# Mutational analysis of a nanobody designed against an ABM domain-containing protein

A lone phenylalanine is the only aromatic residue at the site examined on this ABM domain-containing protein. It lies in a helical stretch that leads into a strand rich in charged side chains. Every structure and effect described here was predicted, and none rests on a binding measurement.

Target sequence: MAFAVVAQYQCAPADADTVRDALRKMRELVPSEPANLAYEAHEVVDRPGAFVLYECYTDRAGFEAHKVTDHFAELIRGTVFPLLKERTITMAETL

Starting nanobody: QVQLQESGGGLVQPGSSLRLSCAASGFTIDDDYSAWVRQAPGKGPEWVSSIMPDGKLKWYATSVKGRFSISRDNPSKTLYLQMNSLRPEDSAVYYCAREDYESEYRTKFYRGQGTQVTVSS

The predicted pose of the binder on its target:
């Protein structure tokens, strides 16, 4: 079984380009993490500034390791999070 | 309501040092990651440094590594950034950003209004 994460982000439409660019950079870097199995980012249709991420890791420890990487600190905590009002995540085990 | 107030900025010459502070008031944020982010005129936000809730792990952008030091004092709910060997390219508004977990599934985000750092000769 693998460990899946579905994240939902909402920023103001004016900040969407910055969030998109950061998520594109994340997509290039996250596959280098030993435990990452998938990292897919999406813009929500007809909701400017809304994003959905599907992430998958070998186990929960892999997701915890993801959250302490240099690229997570720079791109997510440092770039994306300051532009959000809130985020939600759903954590699941794959069937 | 959580409020964050950055302070300690100013106009200084290259090579100078400054220490920024970020004090939290209102509802408390003290068990998650905190960061300093800066924004120069006409540019997007640039991450500077992050610190774990317990202060044991710290991260720095390549452009500031070796010159800046992040720290926190959890009893006073204050985040610090020591900036040494300042350069003109460090000129920006500096914001602290902090996470407030409502649950492990939902996080709210806060940042202050910022403090200006200007480094010029």
């Amino acid at each position: 079984m693998a460990f899946a994460v579905v994240a939902q982000y909402q920023c103001a439409p004016a900040d969407a380009d910055t969030v998109r660019d950061a998520l594109r950079k994340m997509r290039e870097l996250v596959p280098s993490e030993p435990a990452n199995l998938a990292y897919e980012a999406h813009e929500v249709v007809d909701r400017p500034g809304a994003f959905v991420l599907y992430e998958c890791y070998t186990d929960r420890a892999g997701f915890e390791a993801h959250k302490v990487t240099d690229h997570f600190a720079e791109l997510i905590r440092g770039t994306v999070f300051p532009l959000l009002k809130e985020r939600t995540i759903t954590m699941a085990e794959t069937l | 309501q959580v409020q964050l107030q950055e302070s300690g900025g100013g106009l200084v010459q290259p090579g100078s040092s400054l220490r920024l502070s970020c004090a939290a008031s209102g509802f408390t944020i003290d068990d998650d990651y905190s960061a300093w982010v800066r924004q120069a005129p006409g540019k997007g936000p640039e991450w500077v440094s992050s610190i774990m809730p317990d202060g044991k792990l710290k991260w720095y952008a390549t452009s500031v590594k070796g010159r800046f030091s992040i720290s926190r004092d959890n009893p006073s709910k204050t985040l610090y950034l020591q900036m040494n060997s300042l350069r003109p390219e460090d000129s920006a508004v500096y914001y602290c950003a902090r996470e407030d977990y409502e649950s492990e599934y939902r996080t709210k985000f806060y940042r202050g209004q910022g403090t200006q750092v200007t480094v010029s000769s």

In the starting model, the nanobody's CDR3 paired with that strand, with Tyr105, Thr107 and Phe109 forming backbone hydrogen bonds to target Ile89, Arg87 and Lys85, respectively. Phe109 also rested against the target's phenylalanine, Phe81, while Tyr33, Trp47 and Trp59 covered the helical surface. Each variant was compared with the parent sequence, the best design at that point. Residues belong to the nanobody unless assigned to the target.

## Ser50Arg, Ala97Gly, Thr107Ile and Phe109Leu

Together, these mutations were predicted to be deleterious. In the parent sequence, Ser50 and Ala97 had no stable contacts, whereas Thr107 bonded to target Arg87 and Phe109 lay among target Phe81, Leu84, Glu86 and Arg87. The variant could not be placed reliably, leaving the cause unresolved.

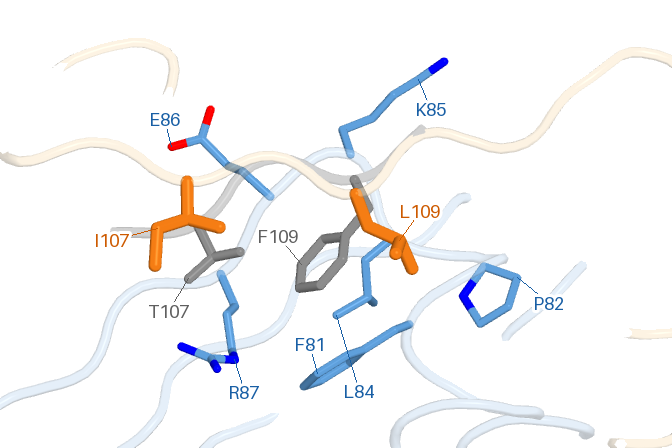
Phe109Leu and Thr107Ile overlaid on the parent pose near target Phe81 and Arg87, with old side chains gray, new ones orange and target residues blue. These views use one predicted model apiece and draw its polar contacts as dashes; a bond that most other predictions lack is treated as absent in the text.

## Ser50Phe, Arg106Tyr, Thr107Ser and Lys108Arg

This set was predicted to be beneficial and became the parent sequence. In CDR2, Phe50 reached target Ala73 and Arg77, plausibly burying surface that serine had left open. In CDR3, Tyr106 replaced a salt bridge to target Glu86 with a hydrogen bond, while Arg108 formed its own salt bridge to that glutamate. Ser107 kept the backbone bond to target Arg87, which gained Glu99 and Tyr101 as polar partners. No single mutation could be credited.

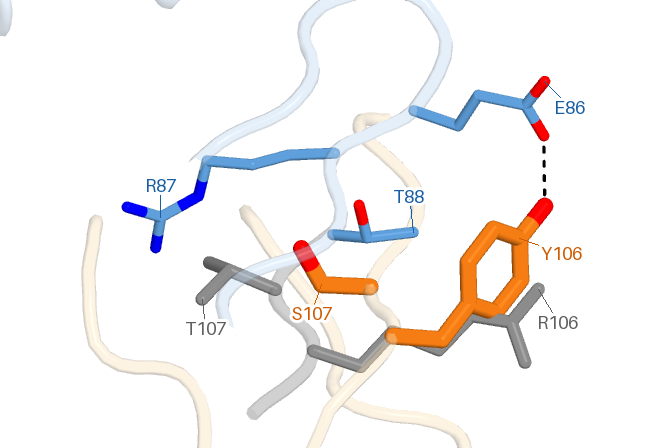
Arg106Tyr and Thr107Ser beside target Glu86, Arg87 and Thr88.

## Tyr33Phe, Phe50Ser, Pro53Gly and Tyr106Arg

The combination was predicted to be harmful. In CDR1, Phe33 retained ring contacts with target Arg77 and Phe81 but lacked the hydroxyl that had bonded to the arginine's backbone. Ser50 only grazed the helix that phenylalanine had covered. Either loss could have mattered. Position 53 stayed off the interface, and Arg106 recovered its salt bridge to target Glu86.

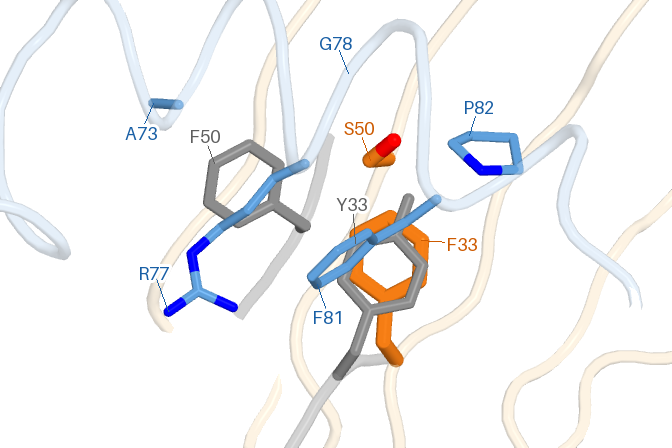
Tyr33Phe and Phe50Ser near target Ala73, Arg77 and Phe81.

## Asp54Glu and Tyr101Lys

These mutations were predicted to be helpful, and both were carried forward. Position 54 in CDR2 had no lasting contact before or after, and Lys101 in CDR3 gave up the tyrosine's hydrogen bond to target Arg87. The contacts did not explain the gain.

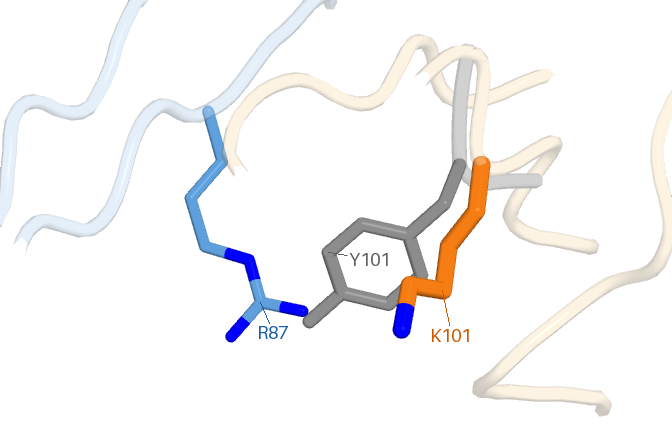
Tyr101Lys with target Arg87.

## Asp32Gln, Tyr33Met, Met52Glu and Glu99Gln

A deleterious effect was predicted for this variant. Met33 still touched target Arg77 but lost the hydrogen bond and the contact with target Phe81. Glu52 left the arginine against which methionine had rested, and uncharged Gln99 could not maintain the salt bridge to target Arg87. Position 32 remained out of contact. New interactions elsewhere, including a salt bridge from Glu104 to target Arg60, apparently did not compensate.

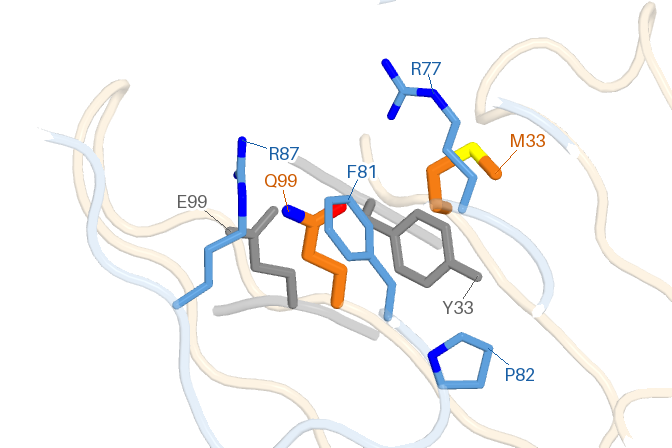
Tyr33Met and Glu99Gln near target Arg77, Phe81 and Arg87.

## Tyr106Arg and Ser107Thr

Restoring these starting residues was predicted to be neutral, so the parent sequence was retained. Arg106 exchanged a hydrogen bond with target Glu86 for a salt bridge, and Thr107 preserved the backbone pairing with target Arg87, although Glu99 lost its bridge to that residue. This suggested that the earlier gain involving these positions owed more to Phe50 or Arg108.

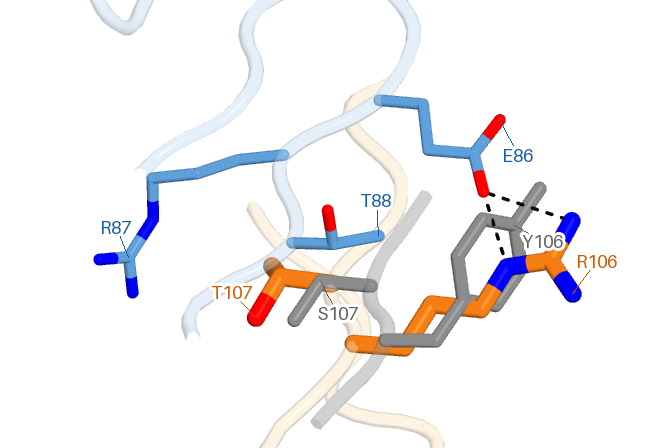
Tyr106Arg and Ser107Thr beside target Glu86, Arg87 and Thr88.

## Ile29Ser and Tyr33Leu

This CDR1 pair was predicted to be strongly deleterious, and no dependable pose emerged. Leucine could not reproduce the tyrosine's hydrogen bond to target Arg77. Ile29 had made no stable contact, though it may have supported the loop from within.

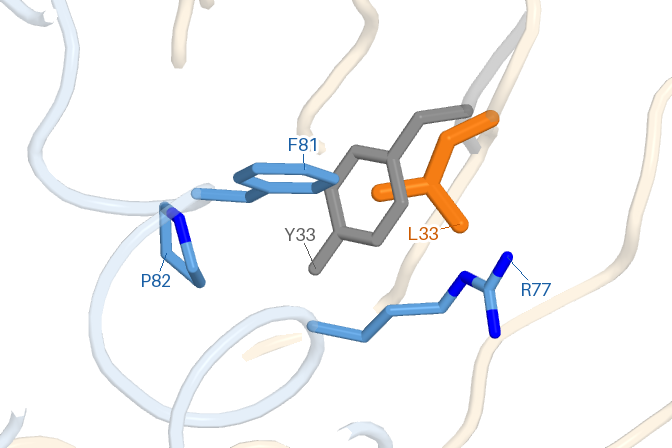
Tyr33Leu overlaid on the parent pose near target Arg77, Phe81 and Pro82.

## Met52Phe and Phe109Tyr

The two aromatic substitutions were predicted to be very harmful. Met52 had lain against target Arg77, and Phe109 against target Phe81, Leu84 and the adjoining strand. A rigid ring at the first position or a hydroxyl at the second may have fitted poorly, but the modelled complex was too uncertain to tell.

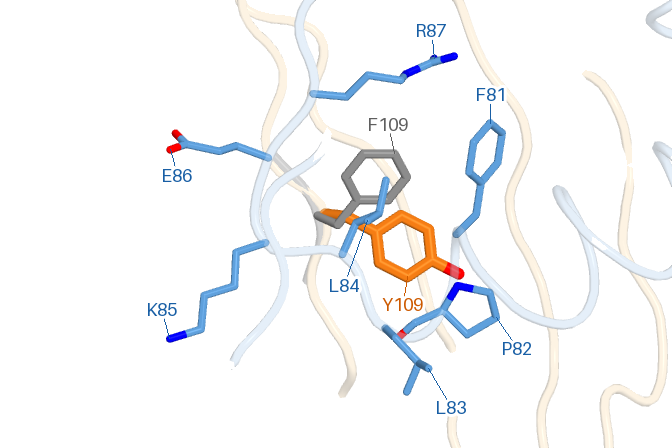
Phe109Tyr overlaid on the parent pose near target Phe81, Leu84 and Lys85.

## Phe50Ser and Glu104Pro

These changes were predicted to be deleterious. Ser50 lost the ring's packing against target Ala73, Arg77 and Gly78, whereas position 104 in CDR3 merely brushed target Ile89 in either form. Lost helix coverage was the simplest explanation, although proline might also have constrained the loop.

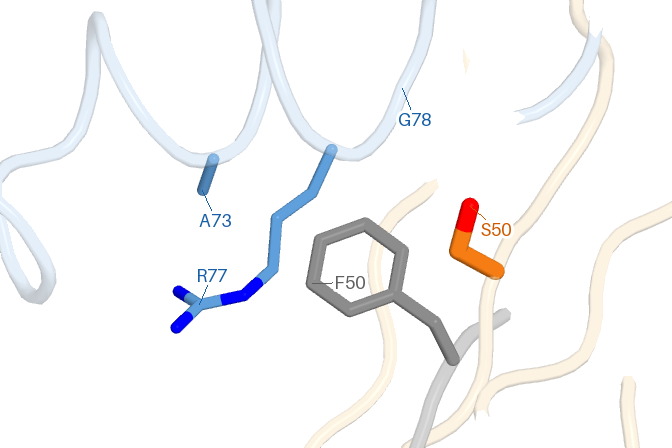
Phe50Ser beside target Ala73, Arg77 and Gly78.

## Tyr106Asn and Phe109Val

A strongly harmful effect was predicted for this pair, which yielded no credible binding arrangement. Tyr106 had covered target Glu86 and Thr88, and Phe109 had reached target Phe81 and Leu84. The shorter replacements probably could not span the same surface.

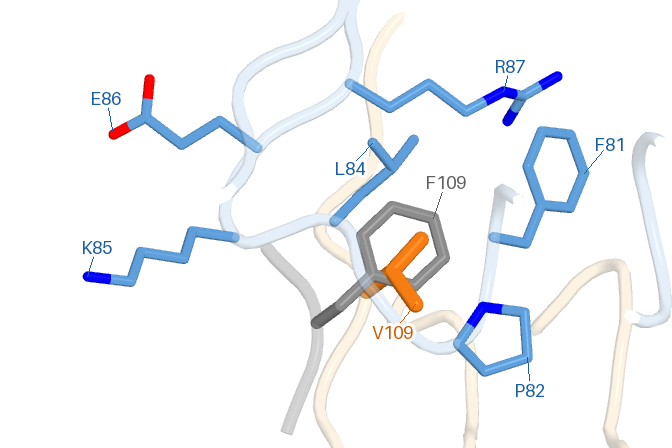
Phe109Val near target Phe81, Leu84 and Glu86.

## Tyr33Phe and Phe109Asn

This variant was predicted to be highly deleterious. It removed the hydroxyl that bonded to target Arg77 and substituted a small polar amide for the ring beside target Phe81 and Leu84. Loss of nonpolar burial was a plausible cause, but the new contacts could not be established.

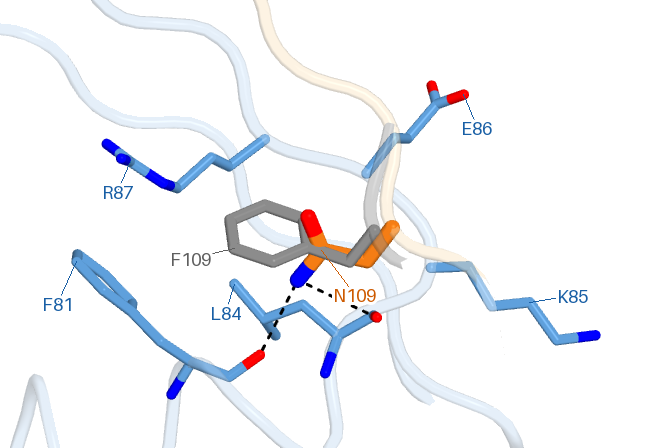
Phe109Asn near target Phe81, Leu84 and Lys85.

## Tyr33His, Glu104Thr, Tyr106Trp and Phe109Tyr

Jointly, these mutations were predicted to be harmful. His33 preserved the hydrogen bond to target Arg77, and Tyr109 kept most of the phenylalanine's contacts while bonding to target Arg87. Thr104 remained peripheral, but Trp106 lost the interaction with target Glu86, which may have contributed. Tyrosine could therefore be accommodated at position 109 in this model, although the variant still fell short.

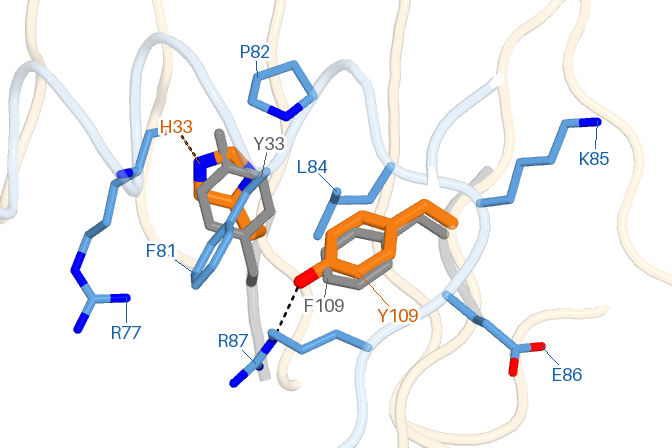
Phe109Tyr and Tyr33His near target Arg77, Phe81 and Arg87.

## Tyr33Ala and Ser107Arg

The predicted effect of this pair was strongly deleterious. Ala33 scarcely reached target Arg77 and no longer met target Phe81. Arg107 maintained its backbone bond but brought a positive charge close to target Arg87, so repulsion may have compounded the lost packing.

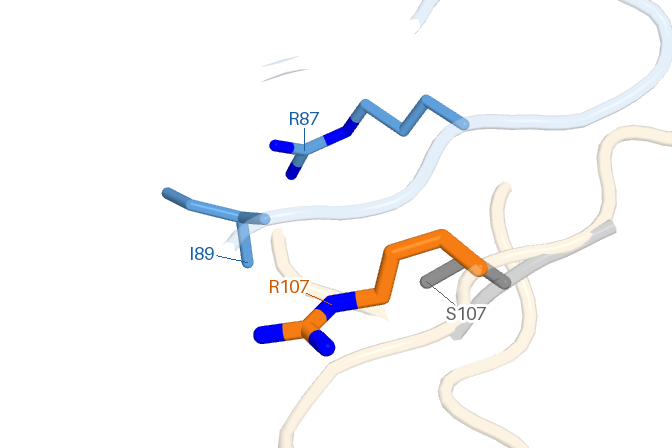
Ser107Arg beside target Arg87 and Ile89.

## Tyr33Leu and Ser107Tyr

These substitutions were predicted to be severely harmful. Leu33 retained none of the tyrosine's stable contacts. Tyr107 paired with the backbone of target Ile89 instead of target Arg87 and leaned on target Met91, suggesting that CDR3 had slipped along the strand, perhaps to make room for the ring.

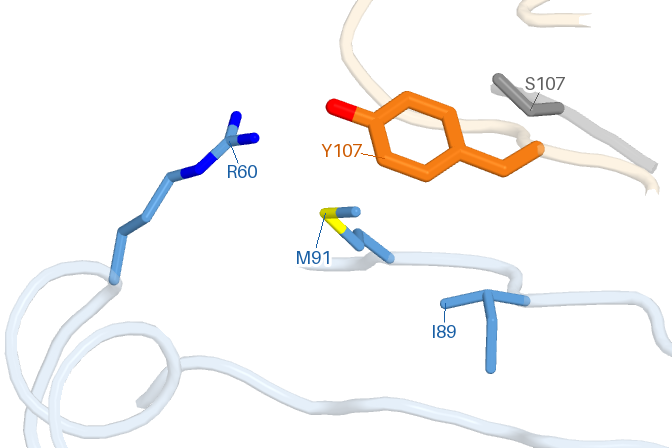
Ser107Tyr near target Arg60, Ile89 and Met91, with the parent overlaid on the new pose.

## Asp32Tyr and Tyr105Trp

Enlarging these side chains was predicted to be highly deleterious, and the variant's placement was uncertain. Asp32 had no persistent target partner, whereas Tyr105 had paired with the backbone of target Ile89. The bulkier indole might have disturbed that pairing, although an effect on CDR1 was also possible.

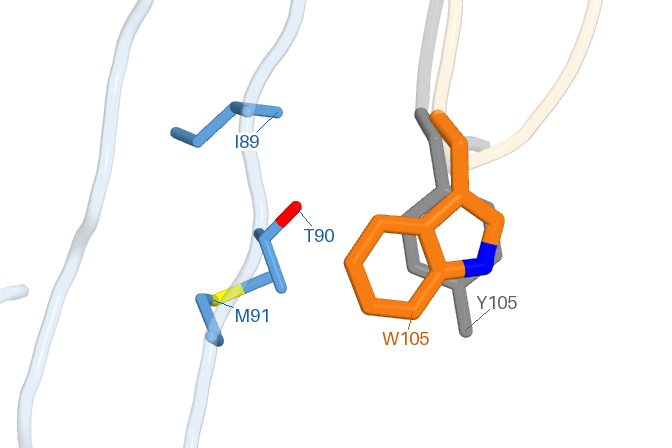
Tyr105Trp overlaid on the parent pose near target Ile89, Thr90 and Met91.

## Asp32Asn and Met52Leu

This pair was predicted to be beneficial and entered the parent sequence. Asn32 stayed off the interface, and Leu52 lay against target Arg77 as methionine had. Elsewhere, Tyr105 gained contact with target Met91, framework Pro45 met target Leu83, and framework Arg111 formed a salt bridge with target Asp15. The benefit may have been indirect, although those framework contacts had also appeared in the neutral variant.

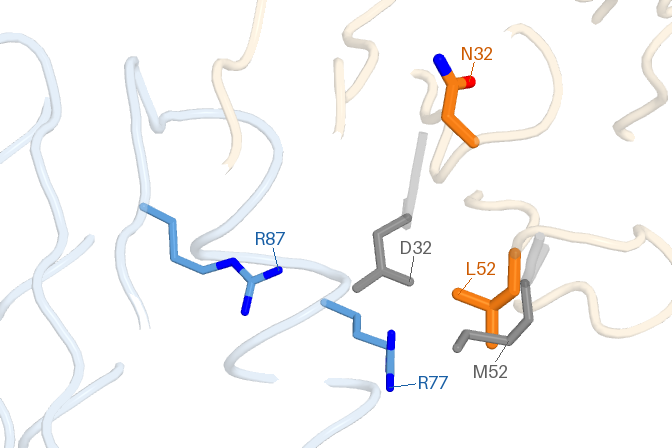
Met52Leu and Asp32Asn with target Arg77 and Arg87.

## Phe50Lys and Tyr105Ser

Together, these changes were predicted to be very harmful. Lys50 gave up the ring's helix contacts and hardly touched target Arg77, whose charge it shared. The nanobody shifted, Ser105 bonded to the backbone of target Met91 instead of target Ile89, and Tyr33 lost its hold on target Arg77 and Phe81. Either lost ring may have helped to set the parent's orientation.

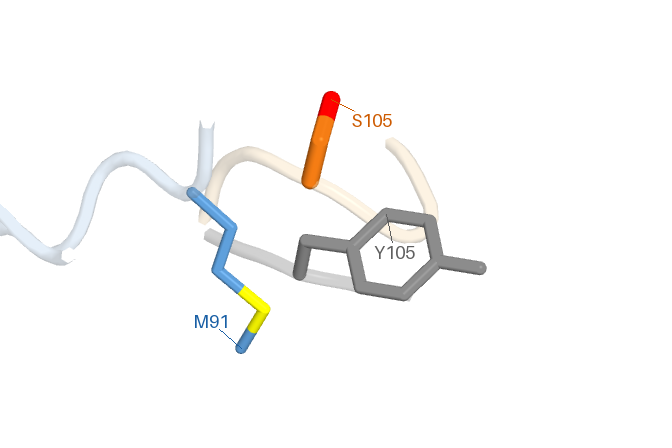
Tyr105Ser beside target Met91, with the parent overlaid on the new pose.

## Phe50Leu, Ala97Met, Tyr105Ser and Phe109Leu

This combination was predicted to be strongly deleterious. Leu50 no longer reached target Gly78, and Ser105 kept its backbone bond but lost packing against target Ile89 and Met91. Leu109 lost the backbone bond to target Lys85, while Met97 touched target Pro82 as alanine had. Replacing the aromatic residues with smaller ones probably thinned the interface in several places at once.

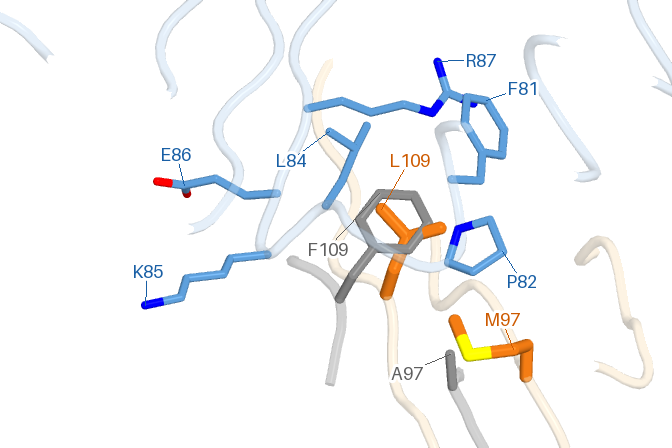
Phe109Leu and Ala97Met near target Phe81, Pro82 and Lys85.

## Tyr33Val and Phe109Asp

A severely harmful effect was predicted for these mutations, with no trustworthy pose. Valine could not supply the hydrogen bond to target Arg77. Aspartate in the phenylalanine's place would have faced target Phe81, Leu84 and Glu86, probably a poor environment for a negative charge.

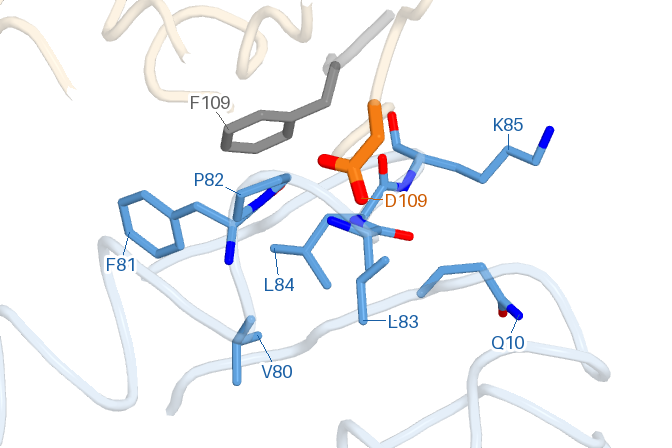
Phe109Asp overlaid on the parent pose near target Phe81, Leu84 and Lys85.

## The resulting design and the target's preferences

The best design carried Asp32Asn, Ser50Phe, Met52Leu, Asp54Glu, Tyr101Lys, Arg106Tyr, Thr107Ser and Lys108Arg. Collectively, these mutations were predicted to be highly beneficial relative to the start, although confidence in the modelled interface was moderate.

Final sequence: QVQLQESGGGLVQPGSSLRLSCAASGFTIDDNYSAWVRQAPGKGPEWVSFILPEGKLKWYATSVKGRFSISRDNPSKTLYLQMNSLRPEDSAVYYCAREDKESEYYSRFYRGQGTQVTVSS

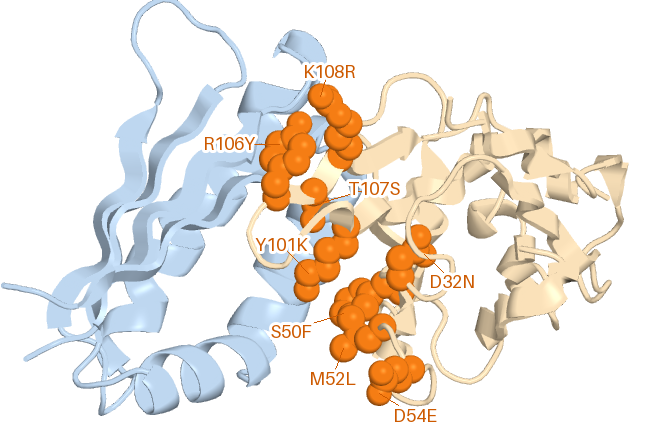
The final complex, with the target pale blue, the nanobody pale orange and side chains that differ from the start as orange spheres.

On the helical surface, the predictions favored aromatic side chains: Tyr33 against target Phe81 and bonded to the backbone of target Arg77, Phe50 over target Ala73, Arg77 and Gly78, and Phe109 beside target Phe81 and Leu84. Trp47, Leu52 and Trp59 extended this nonpolar cover.

Along the strand, they favored backbone pairing through positions 105, 107 and 109, with tyrosine at 105 and a small serine or threonine at 107. Complementary charges flanked this pairing, with Glu99 facing target Arg87 and Arg108 facing target Glu86, while position 106 accepted tyrosine or arginine.

The predictions argued against replacing Tyr33, Phe50, Tyr105 or Phe109, particularly with small or charged residues, and against bulk or positive charge at 107. Because every variant combined mutations, each of these preferences remained an inference.